# Designing an antibody Fv against PPT2

The target is human lysosomal thioesterase PPT2: SYKPVIVVHGLFDSSYSFRHLLEYINETHPGTVVTVLDLFDGRESLRPLWEQVQGFREAVVPIMAKAPQGVHLICYSQGGLVCRALLSVMDDHNVDSFISLSSPQMGQYGDTDYLKWLFPTSMRSNLYRICYSPWGQEFSICNYWHDPHHDDLYLNASSFLALINGERDHPNATVWRKNFLRVGHLVLIGGPDDGVITPWQSSFFGFYDANETVLEMEEQLVYLRDSFGLKTLLARGAIVRCPMAGISHTAWHSNRTLYETCIEPWLS

The starting Fv, numbered sequentially along its heavy (H:) and light (L:) chains, is: VH: QVQLVQSGAEVKKPGSSVKVSCKASGGTFSSYAISWVRQAPGQGLEYLGYIIPIFGTANYNEKFKGRVTITADKSTSTAYMELSSLRSEDTAVYYCARVDYDEFGSFGMDVWGQGTMVTVSS VL: DVVMTQSPLSLPVTLGQPASISCRSSQSLVYSDGNTYLNWFQQRPGQSPRRLIYKVSDRDSGVPDRFSGSGSGTDFTLKISRVEAEDVGVYYCMQGTHWPYTFGQGTKLEIK

All structures and binding outcomes here are computed predictions, untested by experiment.

## The heavy-chain loops

The first design changes Y to W at H:101 and F to Y at H:107. H:Y101 rests against the target's R129 and I130, and H:F107 against W135 (target residues carry no prefix). Does predicted binding drop?

No, it holds steady. H:W101 keeps both contacts and hydrogen-bonds to S133, while H:Y107 trades W135 for S133. Gains and losses may cancel, and the start remains the reference, the best design so far.

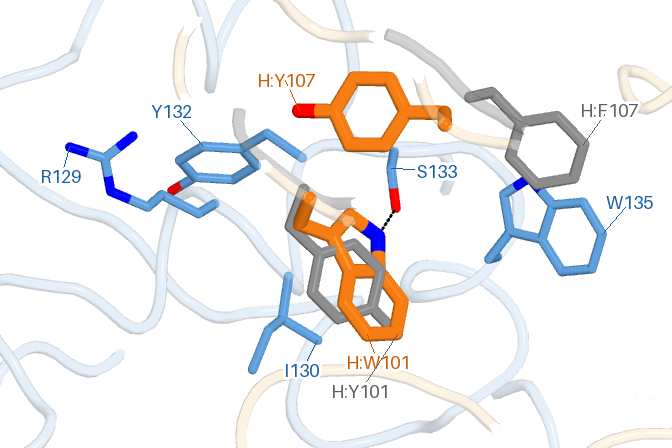
Y to W at H:101 and F to Y at H:107 near R129, S133 and W135, with old side chains gray, new ones orange and target residues blue. In every panel, a dashed line is a polar contact in that particular model; only those that persist from model to model count as bonds in the text.

Next come E to M at H:103, which hydrogen-bonds to Y128, and F to I at H:107, which touches W135. Can you tell whether they affect binding?

They seem to: predicted binding weakens. H:I107 reaches S133 and W135, but H:M103 finds no stable partner, and H:F55 and H:Y101 leave I130. Losing a hydrogen bond that methionine cannot replace may contribute.

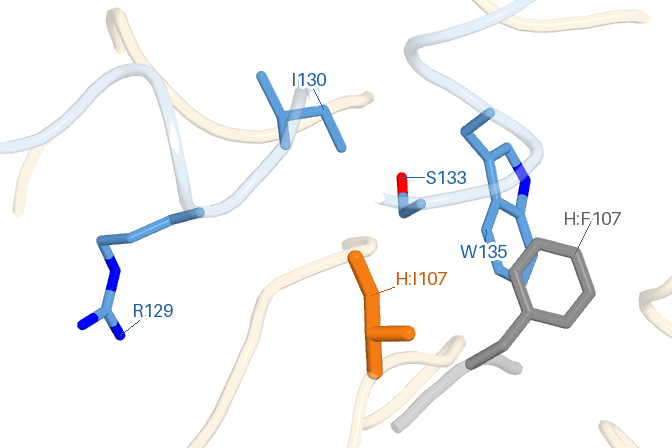
F to I at H:107 beside S133 and W135.

H:D100 has no stable target contact, while H:F107 lies against W135. Would D to G at H:100, with F to Y at H:107, make binding worse or better?

Better, by prediction, and this becomes the reference. H:G100 grazes R129 and I130. H:Y107 hydrogen-bonds to the Y128 backbone and meets R129, I130, Y132 and S133, while H:S31, H:Y32 and H:A33 gain contacts too. Glycine may let the loop settle differently, though neither edit is tested alone.

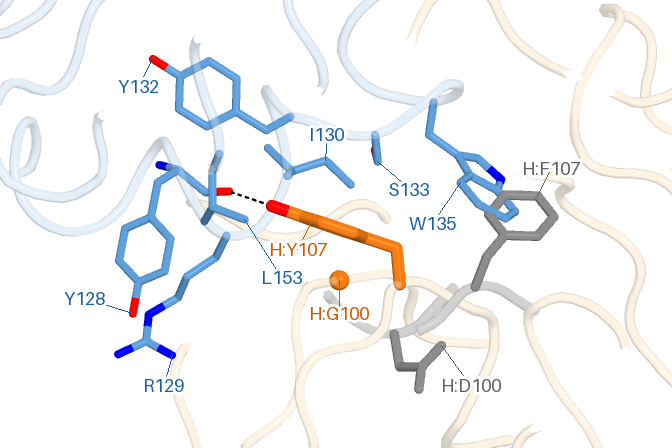
D to G at H:100 and F to Y at H:107 near Y128, R129 and I130.

Judge a design with G to D at H:100, G to A at H:108 and M to F at H:109. H:G100 brushes R129 and I130, and the other two brush W135. Does predicted binding drop?

Yes, it drops. H:D100 forms a salt bridge with R129, H:A108 still skims W135, and H:F109 makes no lasting contact. H:Y101 loses its backbone hydrogen bond to R129, suggesting that a disturbed loop can outweigh a new charge pair.

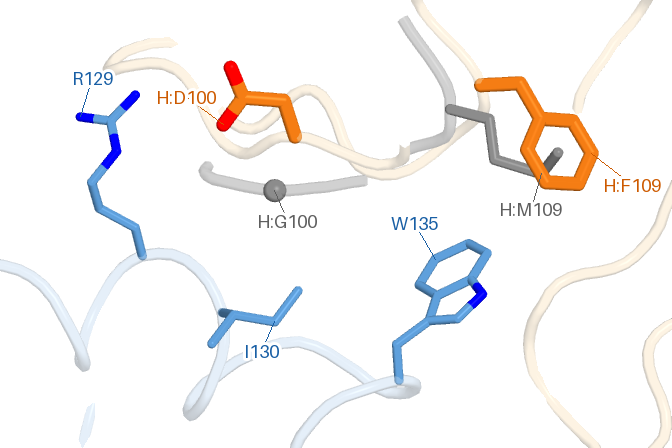
G to D at H:100 and M to F at H:109, with R129, I130 and W135.

Now G to D at H:100, beside R129 and I130, comes with S to Y at H:106, which has no steady partner. Does this affect binding?

It seems to: predicted binding probably weakens. H:Y106 meets I130, S133 and W135, but H:D100 holds nothing. H:S31, H:Y32 and H:A33 lose their recent contacts, which may cost more than the new ring supplies.

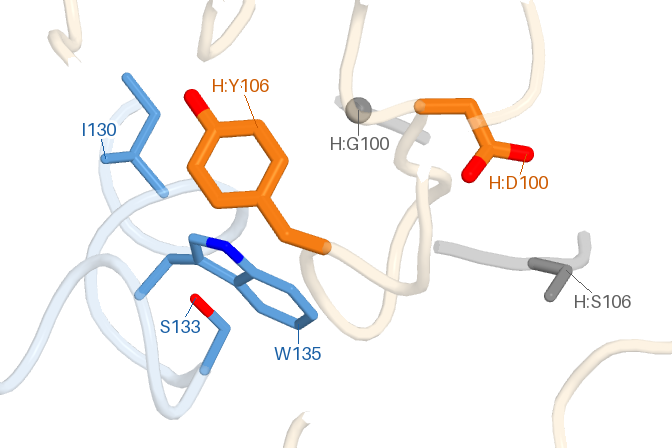
S to Y at H:106 and G to D at H:100 near I130, S133 and W135, with the reference overlaid on the new pose.

H:T57 sits against L46 and F139. Would T to A there, plus G to D at the lightly engaged H:100, make binding worse or better?

Probably worse, in the model. H:A57 keeps only F139, H:D100 has no stable contact, and H:Y32 leaves R129. Reduced packing is a plausible cause, but either edit could be responsible.

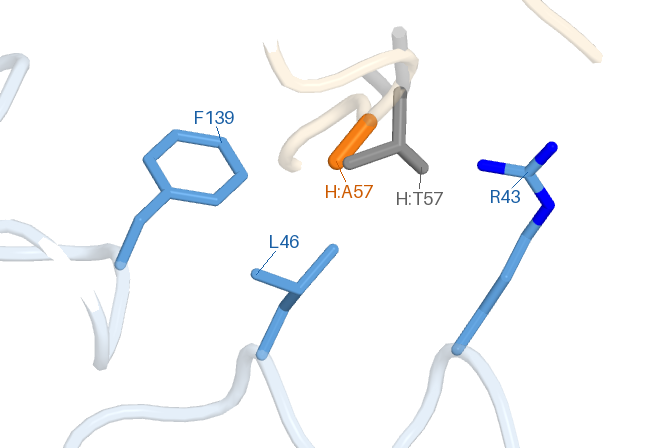
T to A at H:57 beside L46 and F139.

Consider A to V at H:58, which skims F139, with G to D at H:100, which skims R129 and I130. Does predicted binding fall?

Yes, sharply. The binder cannot be placed reliably on the target, so no contacts explain the loss.

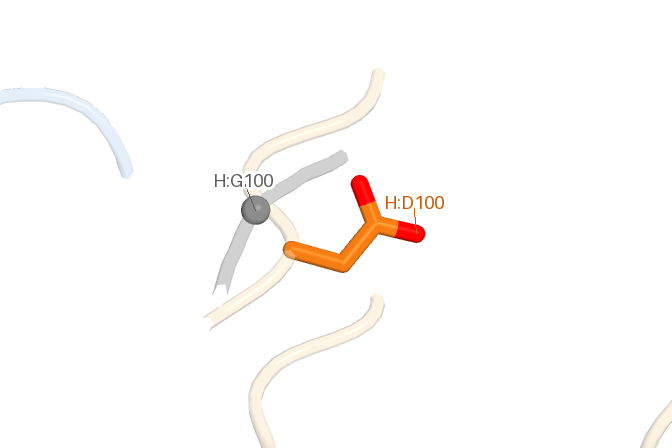
G to D at H:100, with the reference overlaid on the new pose.

## The light-chain loops and their heavy-chain partners

Take S to F at H:31, Y to F at H:101 and Y to W at L:31. H:S31 touches N126, and L:Y31 touches P134. H:Y101 contacts Y128, R129 and L153, and shares a backbone hydrogen bond with R129. Can you tell whether binding changes?

It seems to: predicted binding improves, and all three edits enter the reference. H:F31 adds M123, H:F101 lies against R129, I130, S133 and W135, and L:W31 spans Y132, S133, P134, Q137 and A157. Broader aromatic packing likely helps, though each edit's share is unknown.

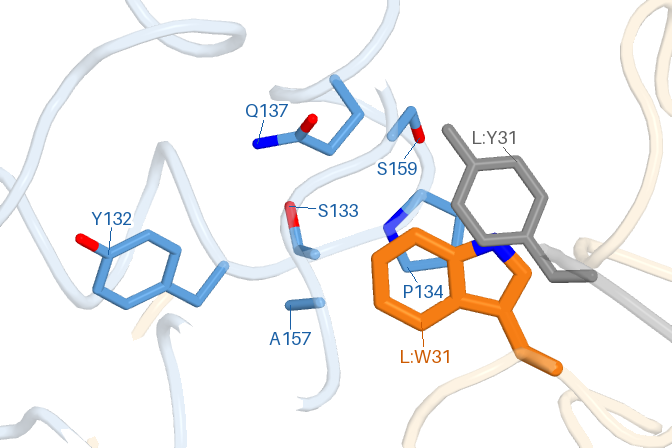
Y to W at L:31 among Y132, P134, Q137 and A157.

L:Y101 leans on W135 and hydrogen-bonds to the backbones of P134 and W135. Would Y to R here make binding worse or better?

Neither, by prediction, so the reference stays. L:R101 keeps the W135 packing and forms a salt bridge with E138, perhaps just repaying the lost hydrogen bonds.

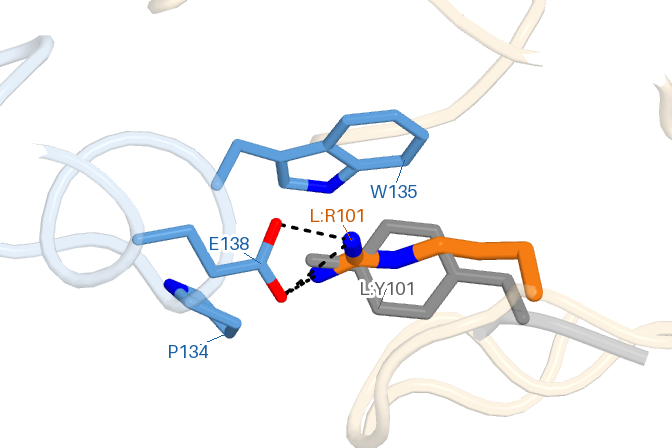
Y to R at L:101 beside P134, W135 and E138.

Weigh G to D at H:100, F to Y at H:104 and S to R at L:32. Neither heavy-chain residue now has a stable contact, while L:S32 hydrogen-bonds to the N156 backbone. Does predicted binding drop?

Yes, slightly. Both heavy-chain positions stay unengaged. L:R32 bonds to the A157 backbone and touches A157 and S159, but it approaches R168, where like charges may repel.

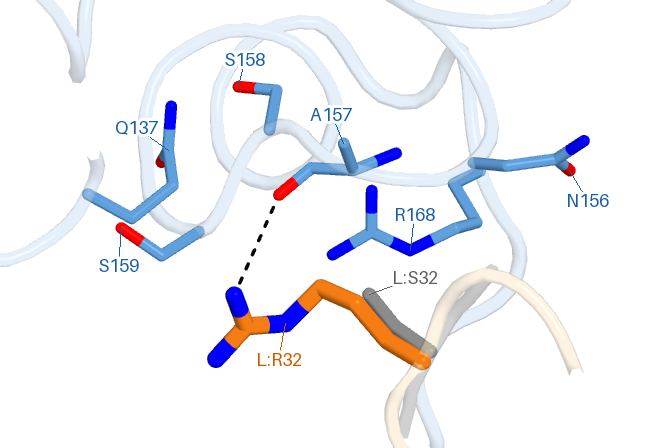
S to R at L:32 near N156, A157 and R168.

Another design combines T to A at H:57, G to S at L:34 and Y to R at L:101. H:T57 touches L46 and F139, L:G34 has no steady partner, and L:Y101 engages P134 and W135. Is binding affected?

It doesn't appear to be in the model, and the reference stands. H:A57 keeps both contacts this time, L:S34 stays unengaged, and L:R101 again pairs with E138, apparently another even trade.

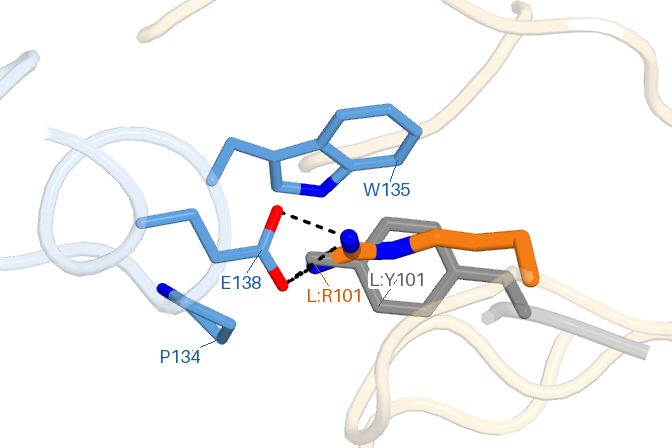
Y to R at L:101 with P134, W135 and E138.

## Around the target's W135

H:G108 only grazes W135, while L:Y101 rests on it and bonds to the P134 and W135 backbones. Would G to P at H:108, with Y to R at L:101, make binding worse or better?

Slightly better, by prediction, and both edits join the reference. H:P108 and L:R101 press against W135, and E138 gains the salt bridge plus a hydrogen bond from H:Y50. Since the arginine alone is neutral, proline likely tips the balance, through packing or by stiffening the loop.

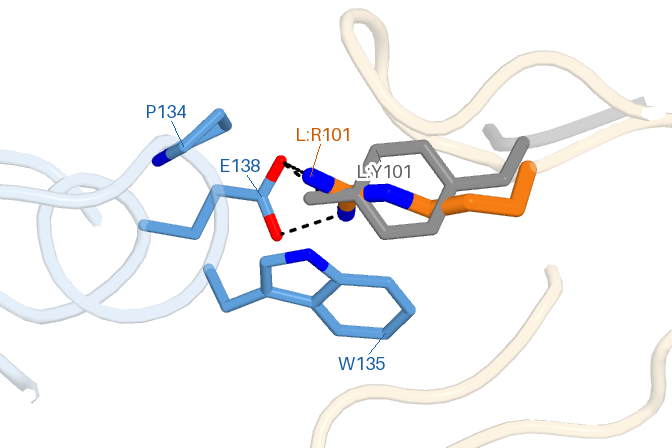
Y to R at L:101 near P134, W135 and E138.

Judge S to G at H:35, whose serine lightly touches W135. Does predicted binding drop?

No, it holds steady, and the reference keeps serine. H:G35 has no stable contact, and H:S106 loses its bond to W135, while H:N59 and L:M94 gain contacts. The serine itself probably contributes little.

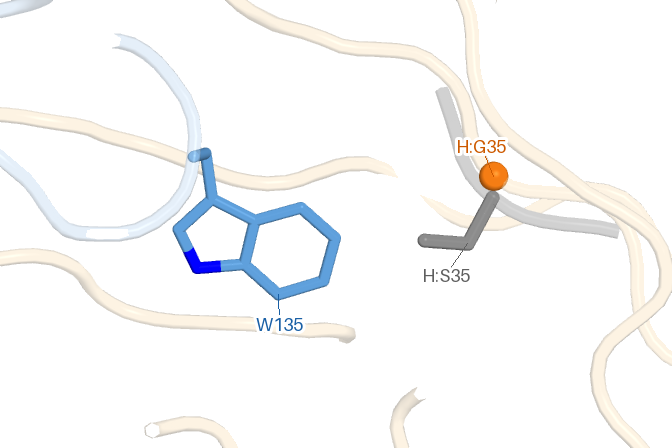
S to G at H:35 beside W135.

Consider S to F at H:106, P to V at H:108 and R to F at L:101. H:S106 hydrogen-bonds to W135, the other two rest against it, and L:R101 also pairs with E138. Can you tell whether binding changes?

It seems to: predicted binding weakens greatly. H:F106 shifts to R129, Y132 and S133, H:V108 disengages, and L:F101 touches P134 and W135 without a salt bridge. H:Y50 also loses its bond to E138. Added hydrophobic bulk apparently cannot replace this mix of close fit and polar bonds.

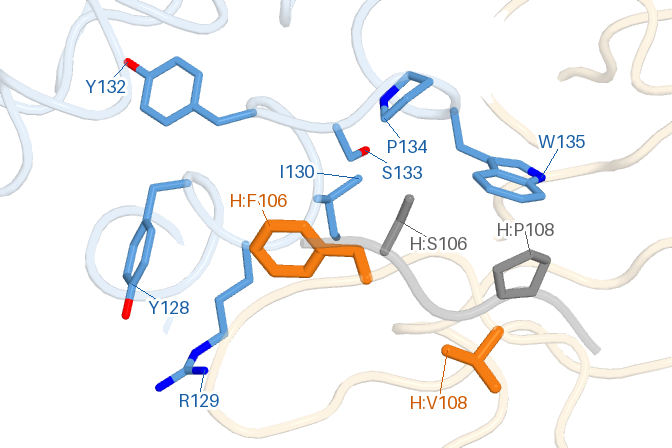
S to F at H:106 and P to V at H:108 near R129, Y132, S133 and W135.

## The whole interface

The best design carries H:F31, H:G100, H:F101, H:Y107, H:P108, L:W31 and L:R101, and is predicted to bind far better than the start: VH: QVQLVQSGAEVKKPGSSVKVSCKASGGTFSFYAISWVRQAPGQGLEYLGYIIPIFGTANYNEKFKGRVTITADKSTSTAYMELSSLRSEDTAVYYCARVGFDEFGSYPMDVWGQGTMVTVSS VL: DVVMTQSPLSLPVTLGQPASISCRSSQSLVWSDGNTYLNWFQQRPGQSPRRLIYKVSDRDSGVPDRFSGSGSGTDFTLKISRVEAEDVGVYYCMQGTHWPRTFGQGTKLEIK

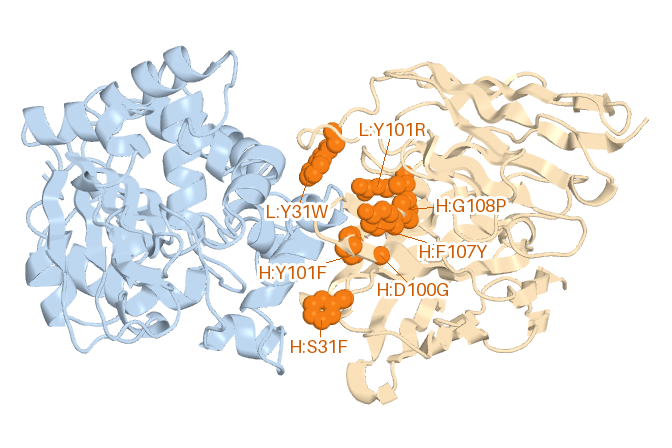
The final complex, with the target pale blue, the binder pale orange and side chains that differ from the start as orange spheres.

The predictions favor enclosing W135 with rings and compact nonpolar side chains: H:Y47, H:Y50, H:V99, H:F101 and H:P108. Beside it, H:I52, H:I54 and H:F55 cover the hydrophobic patch of L127, I130 and F139. Aromatics at H:31 and L:31, favored together with H:F101, extend the packing toward M123 and A157.

Polar partners complete the modelled fit: H:S106 for W135, H:Y50 and L:R101 for E138, and L:S32 for the N156 backbone. Tyrosine does about as well as arginine at L:101 when H:108 is glycine.

The predictions also favor glycine at H:100, which arrives together with H:Y107. Every design restoring aspartate fares worse or probably worse, although always alongside other edits. They likewise caution against positive charge near R168, and against bulk that sacrifices the bonds around W135 and E138.